Researcher: What does the starting design look like, and how does it sit? The target is a phi13-family phage major tail protein from Bacillaceae, possibly a single domain of it, and the binder is a 67-residue minibinder.

Target: MAGVVIGAKKPHFAILTSDGATPVYEVPVKMGKAINITITPNINTNTLYADDQASETNTALGAIEVAIELDQLSSDVRQQLLGITKNADGVLEYKAEQNAPYVAFGFESPLSTGGDRLTWMLKGQFSIPADSYQTKGESVEYQTKTINGTFVVREDENWKYEVDSNDPEVNADVIANWFNAVYAPTPAV

Starting binder: SPRELRRLVALIRYVGSLEGLSAEQAEEFIEQVREHISPEMREMIRPALEQLERQRDRLRAEAAAAQ

Structure prediction before any mutation:
């Protein structure tokens, strides 16, 4: 399907360092100012085979594509999202293997009913399209301030947290701290 | 599997929740479900799929009324 454009603000990412019974994230980092965020839910039918046990698609939530247009993509944000290491000598180390970390992606979007919806998409990887790594003369030239990500389900089966700022049942501290840490529910027991 | 069923239902409901979803976009996704999901699985997810189909029809009616 064609992607759905949302009027989103405050794009943040947080590196997912452990995905298990207790997920661990680094402190969220602001990505810049969003010009555009496009969400493309997709049924990707890379099913194992077509018989009745394997005819179910394993596409659920593993095929949500996110494209973010930013007014600026800083070198630091880009390096972190692509897993590019700056060593102790200040040299950027590019490896032949893909090393992009899993991240959560957070943003807020206006509601037609007023207020904002605050979202964390909990596990995904960003990439830059291959044509964005073209070298032009003596330097690498990046053609776009757009980055693309694919989002999946965490091992605990959670994939998204969201809260509406105008919901009177919402804890105001949760809203105030949304971008200070990736939300973690407090277990009742 | 129950897990894959729940994930597919969650995806369909997420599509329906997107602010700015058009009738054409909803139809495109519904067609992906018909194309890629077996008839047996489509029957098991029928309530979620029907909800999205009703939303598509509402969006079409709203677009027609605005003309």
């Amino acid at each position: 399907m064609a992607g759905v454009v949302i009027g989103a603000k405050k794009p943040h990412f947080a590196i997912l360092t452990s995905d298990g019974a207790t997920p661990v994230y680094e402190v969220p980092v602001k990505m810049g100012k969003a010009i555009n965020i496009t969400i493309t839910p997709n049924i990707n039918t890379n099913t194992l085979y077509a018989d009745d046990q394997a005819s179910e698609t394993n596409t659920a939530l593993g095929a949500i594509e996110v494209a973010i247009e930013l007014d600026q993509l800083s070198s630091d944000v880009r390096q972190q999202l692509l897993g590019i290491t700056k060593n102790a000598d200040g040299v950027l180390e590019y490896k032949a293997e893909q090393n992009a970390p899993y991240v959560a992606f957070g943003f807020e979007s206006p509601l037609s009913t007023g207020g904002d919806r605050l979202t964390w998409m909990l596990k995904g990887q960003f990439s830059i399209p291959a044509d964005s790594y073209q070298t032009k003369g003596e330097s690498v030239e990046y053609q776009t301030k757009t980055i693309n990500g694919t989002f999946v389900v965490r091992e605990d089966e959670n994939w998204k947290y969201e809260v509406d700022s105008n919901d009177p049942e919402v804890n105001a501290d949760v809203i105030a701290n949304w971008f200070n840490a990736v939300y973690a529910p407090t277990p009742a027991v | 599997s129950p897990r894959e069923l729940r994930r597919l239902v969650a995806l369909i409901r997420y599509v329906g929740s997107l602010e700015g979803l058009s009738a054409e976009q909803a139809e495109e996704f519904i067609e992906q479900v018909r194309e890629h999901i077996s008839p047996e699985m489509r029957e098991m997810i029928r309530p979620a799929l029907e909800q999205l189909e009703r939303q598509r029809d509402r969006l079409r009616a709203e677009a027609a009324a605005a003309q």

Modeller: All structures and outcomes here are computed predictions, so real binding may differ. The binder's first helix lies across exposed nonpolar residues of the target, including Ile39, Pro41, Leu61, Ile64 and Trp159, while its Arg3 and Arg7 form salt bridges with target Glu157. The second helix meets the target's N-terminus and the stretch from Pro41 to Thr45. Each variant is compared with the template, the best design up to that point.

Researcher: What does Leu11Tyr do in the binder's first helix?

Modeller: It is predicted to weaken binding greatly. Leu11 rests against target Ala60, Leu61 and Ile64, whereas the tyrosine variant has no reliable bound arrangement. Its new contacts are therefore unknown, but a long, rigid ring with a polar tip may not fit a space suited to a compact aliphatic group.

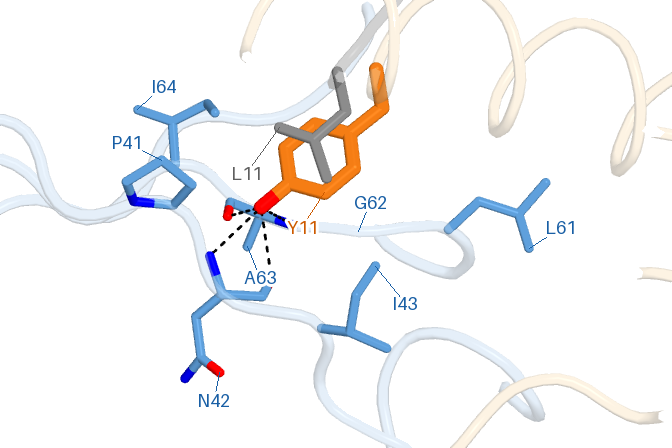
Leu11Tyr near target Ile43, Leu61, Gly62 and Ile64, with the old side chain gray, the new one orange and target residues blue. In every panel, a dashed line is a polar contact in that particular model; the description keeps to bonds found in a majority of the models.

Researcher: And Arg7Trp, one turn earlier?

Modeller: The modelled interaction gets stronger. Arg7 touches target Val153 and pairs with Glu157. Tryptophan gives up that salt bridge but nestles against Ile64, Val152, Val153 and Trp159, and hydrogen-bonds to the Gly62 backbone. The indole probably suits this patch because it covers nonpolar surface while offering a hydrogen-bond donor. Binder Arg3 also gains hydrogen bonds to the backbone of target Arg154 and Glu155, and binder Glu4 meets target Leu61 as Leu11 leaves it. This variant becomes the template.

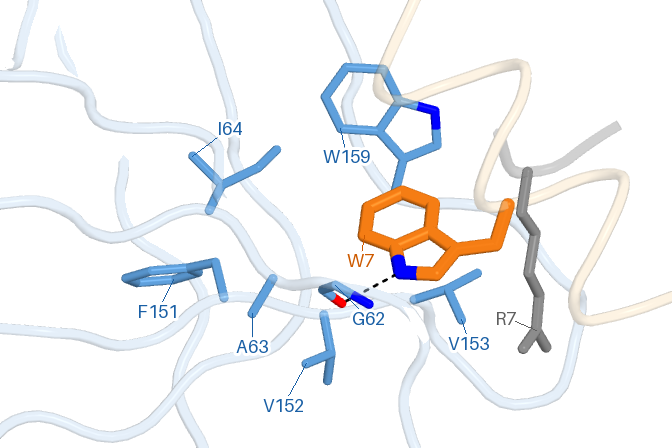
Arg7Trp with target Gly62, Ile64, Val152, Val153 and Trp159.

Researcher: In the second helix, how does Gln25Glu fare?

Modeller: Predicted binding weakens. Gln25 lies against target Met1 and Ala2 and hydrogen-bonds to the backbone of Ala2 and Gly3. Glutamate only grazes that segment, and binder Gln32 loses its hydrogen bond to target Asn42. The two side chains are similar in shape, so losing the amide's ability to donate hydrogen bonds is a likely cause.

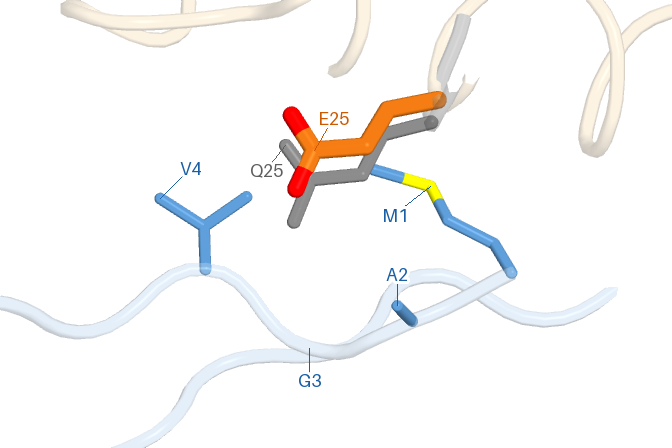
Gln25Glu beside target Met1, Ala2, Gly3 and Val4.

Researcher: What about Glu4Asn, near the start of the first helix?

Modeller: The modelled interaction is essentially unchanged. Glu4 leans on target Leu61, while the shorter asparagine just brushes Thr57, Asn58 and Leu61. Neither the charge nor the closer contact seems essential, and the template keeps Glu4.

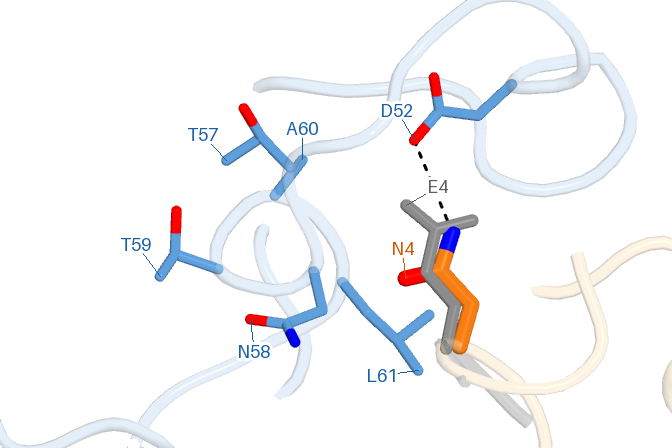
Glu4Asn near target Thr57, Asn58 and Leu61.

Researcher: What follows from Glu28Tyr in the second helix?

Modeller: That substitution is predicted to weaken binding. Glu28 contacts target Met1 and hydrogen-bonds to the Ala2 backbone, but tyrosine manages only a glancing contact with Asn42. Binder Val15 and Phe29 also lose Met1, and Gln32 loses its hydrogen bond to the backbone of target Ile43. Glutamate may hold the target's N-terminus where other binder residues can reach it.

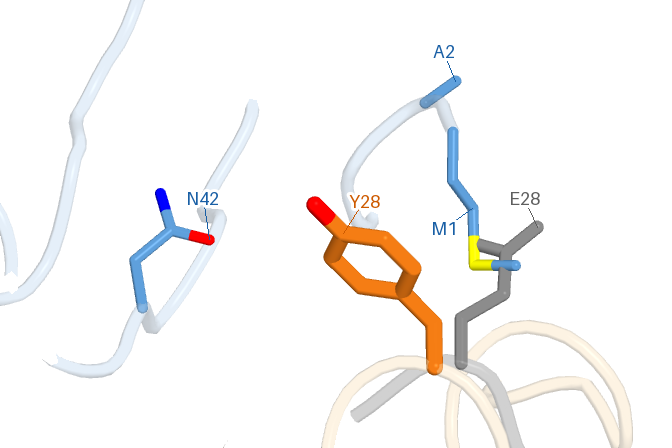
Glu28Tyr with target Met1, Ala2 and Asn42.

Researcher: How about Glu19Leu, in the loop after the first helix?

Modeller: It leaves predicted binding about the same. In the template, Glu19 only skims target Val4 and Ser112, and leucine is similarly loose around Val4, Val5, Ile6 and Arg117. Nonpolar character alone apparently adds little without a settled contact, so Glu19 stays.

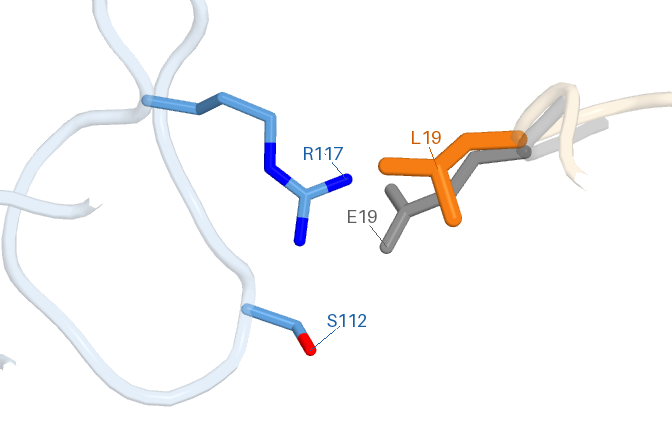
Glu19Leu near target Ser112 and Arg117.

Researcher: What happens with Leu11Ile?

Modeller: The modelled interaction holds about steady. Leu11 now sits against target Gly62 and Ile64, and isoleucine keeps only the Gly62 contact. Together with the tyrosine result, this suggests that the position tolerates a change of branching better than a large ring. The template retains leucine.

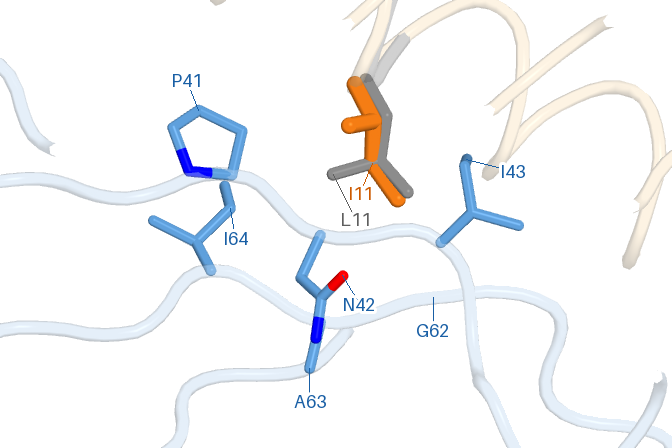
Leu11Ile with target Gly62, Ala63 and Ile64.

Researcher: And Tyr14Lys, further along that helix?

Modeller: The modelled interaction gets much weaker. Tyr14 spans target Ile39, Pro41, Ile64 and Trp159, and with lysine the binder cannot be placed with any certainty. A thin, charged chain is presumably a poor replacement for a broad ring on that nonpolar surface.

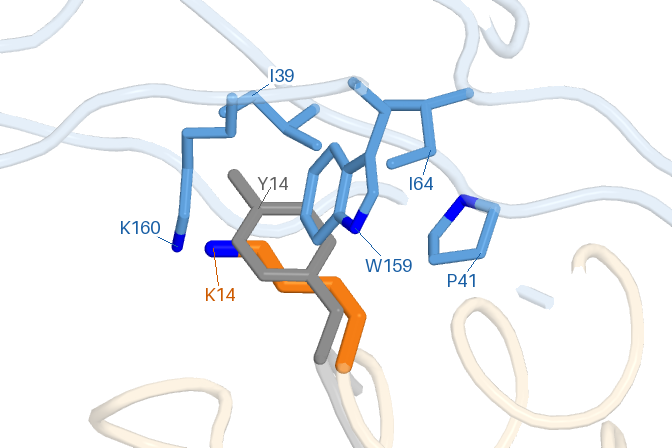
Tyr14Lys among target Ile39, Pro41, Ile64, Trp159 and Lys160.

Researcher: Back in the loop, what does Glu19Pro do?

Modeller: It is predicted to strengthen binding. In place of glutamate's faint contacts with target Val4 and Ser112, proline settles against Ile6, although binder Leu8 loses touch with target Leu61. Since leucine made no difference, proline's compact ring and restricted backbone may be what helps, perhaps by shaping the loop. The template now carries Trp7 and Pro19.

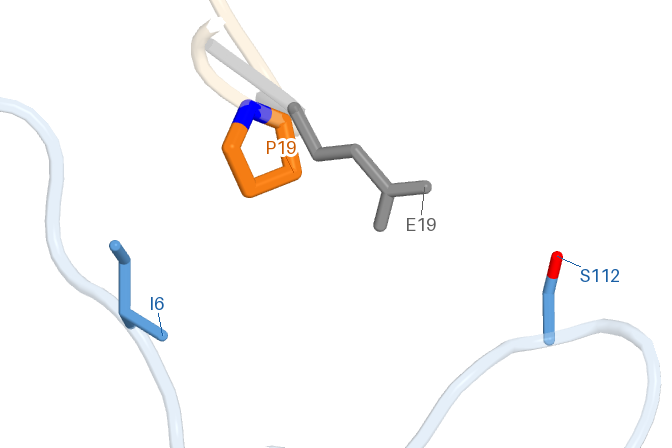
Glu19Pro near target Ile6 and Ser112.

Researcher: Does Leu5Met, in the first helix, change anything?

Modeller: Predicted binding hardly moves. Leu5 has no consistent contact with the target, and methionine merely brushes Leu61. The position seems peripheral, and leucine stays.

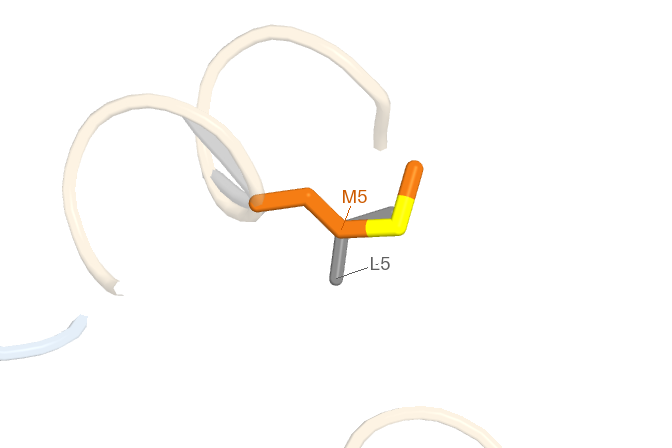
Leu5Met, with no target residue near enough to be shown.

Researcher: What is the outcome of Gln32His in the second helix?

Modeller: The modelled interaction weakens. Like glutamine, histidine touches target Ile43 and hydrogen-bonds to its backbone and to Asn42, so the local contacts do not explain the result. Elsewhere, binder Leu8 gains target Ile43, but binder Ala10, Gln25 and Phe29 lose contact with target Trp159, Ala2 and Asn42, respectively. The stiffer side chain might shift the overall fit.

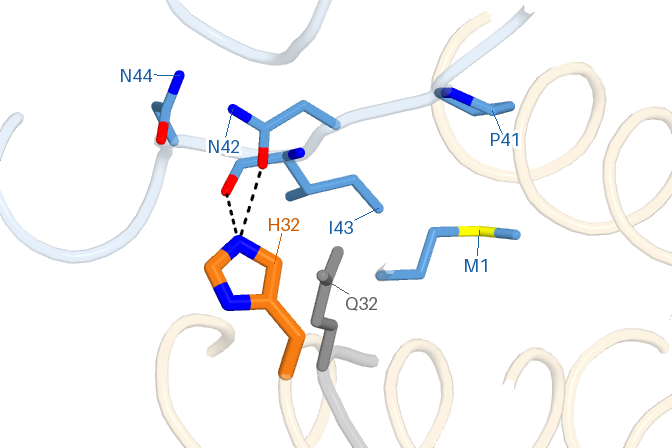
Gln32His beside target Pro41, Asn42, Ile43 and Asn44.

Researcher: What if the substitution is Leu5Glu?

Modeller: No appreciable change in binding is predicted. Leucine makes no lasting target contact, and glutamate only skims Leu61. Binder Trp7 loses target Ile64 and binder Ala10 loses target Trp159, at no evident cost. Position 5 seems to accept charged and nonpolar residues alike, and the template stands.

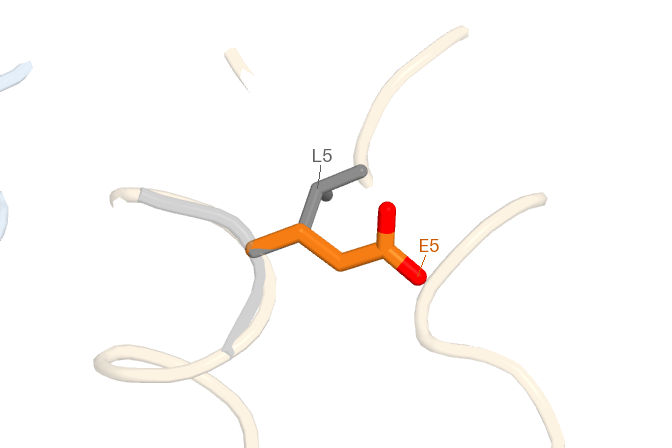
Leu5Glu, with no target residue within drawing distance.

Researcher: And Glu4Phe, next door?

Modeller: Binding is expected to weaken. Phenylalanine rests on target Leu61 as glutamate does, and binder Trp7 gains contact with target Gly62. However, binder Pro19 loses target Ile6, and Gln32 loses its hydrogen bond to target Asn42. Asparagine was tolerated here, so the bulky ring may be nudging the binder out of its preferred position.

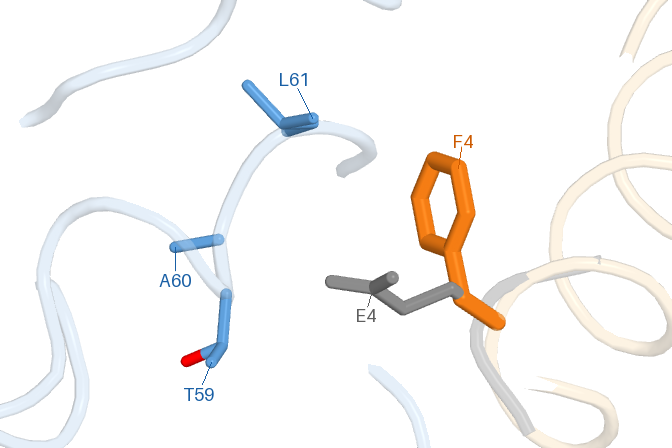
Glu4Phe near target Thr59, Ala60 and Leu61.

Researcher: How does Ala10Trp do in the first helix?

Modeller: Predicted binding weakens sharply. Ala10 fits against target Trp159, which the much larger tryptophan scarcely contacts. Binder Trp7 trades target Ile64 for Gly62, binder Leu18 loses target Ile39, and binder Leu8 regains target Leu61. There is probably too little room for the ring, so the helix sits differently.

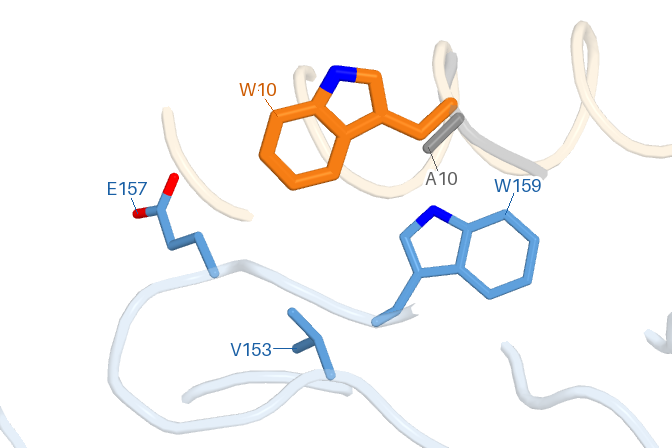
Ala10Trp with target Val153, Glu157 and Trp159.

Researcher: What about Gln25Phe?

Modeller: It makes the modelled interaction weaker. Phenylalanine spreads over target Met1 to Val4, Thr40 and Pro41, and binder Gln32 lies closer against target Asn42. But glutamine's hydrogen bonds to the Ala2 and Gly3 backbone disappear, as does binder Glu28's bond to Ala2, and binder Val15 and Phe29 lose Met1. As with glutamate, the missing amide seems to matter, and wider contact does not compensate.

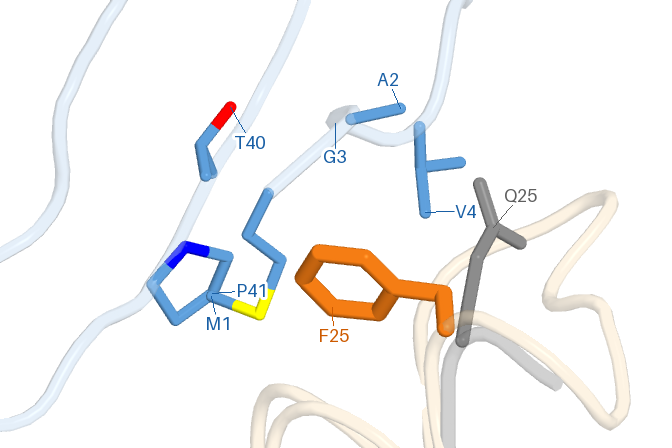
Gln25Phe with target Met1 to Val4, Thr40 and Pro41.

Researcher: Which design is best overall?

Modeller: The one combining Arg7Trp and Glu19Pro. It has a confidently modelled interface and is predicted to bind much more strongly than the starting design.

Final binder: SPRELRWLVALIRYVGSLPGLSAEQAEEFIEQVREHISPEMREMIRPALEQLERQRDRLRAEAAAAQ

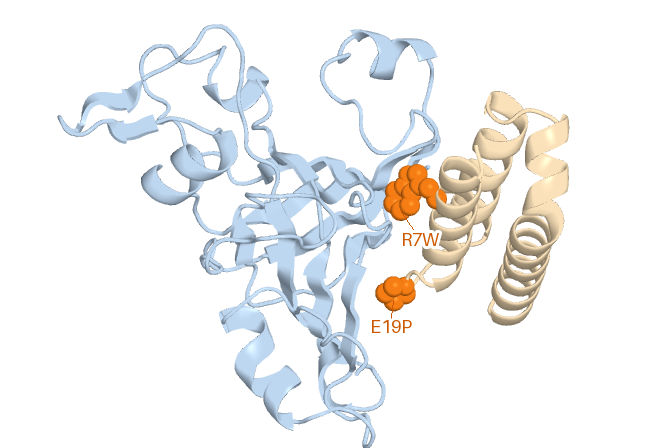
The whole final complex, with the target pale blue, the binder pale orange and the substituted Trp7 and Pro19 side chains as orange spheres.

Researcher: So what does this target want from a binder?

Modeller: The predictions favor two aromatic anchors on the first helix: Trp7 against target Ile64, Val152, Val153 and Trp159, with a hydrogen bond to the Gly62 backbone, and Tyr14 across target Ile39, Pro41, Ile64 and Trp159. Between them, they favor a small residue at binder position 10 and leucine or isoleucine at 11, with proline at 19 in the loop to meet target Ile6.

On the second helix, they favor polar side chains that hydrogen-bond to the target: Gln25 and Glu28 at its N-terminal backbone, and Gln32 at Asn42 and Ile43. Binder Arg3, Leu18 and Phe29 also line the interface, but no variant tests them. Position 5 looks permissive, and position 4 accepts either polar residue tried.

The predictions argue against large rings at binder positions 4, 10 and 11, lysine at 14, and giving up the hydrogen bonds at 25 and 28. Even histidine at 32, which keeps the local bonds, is disfavored, so each substitution needs judging by the fit of the whole interface.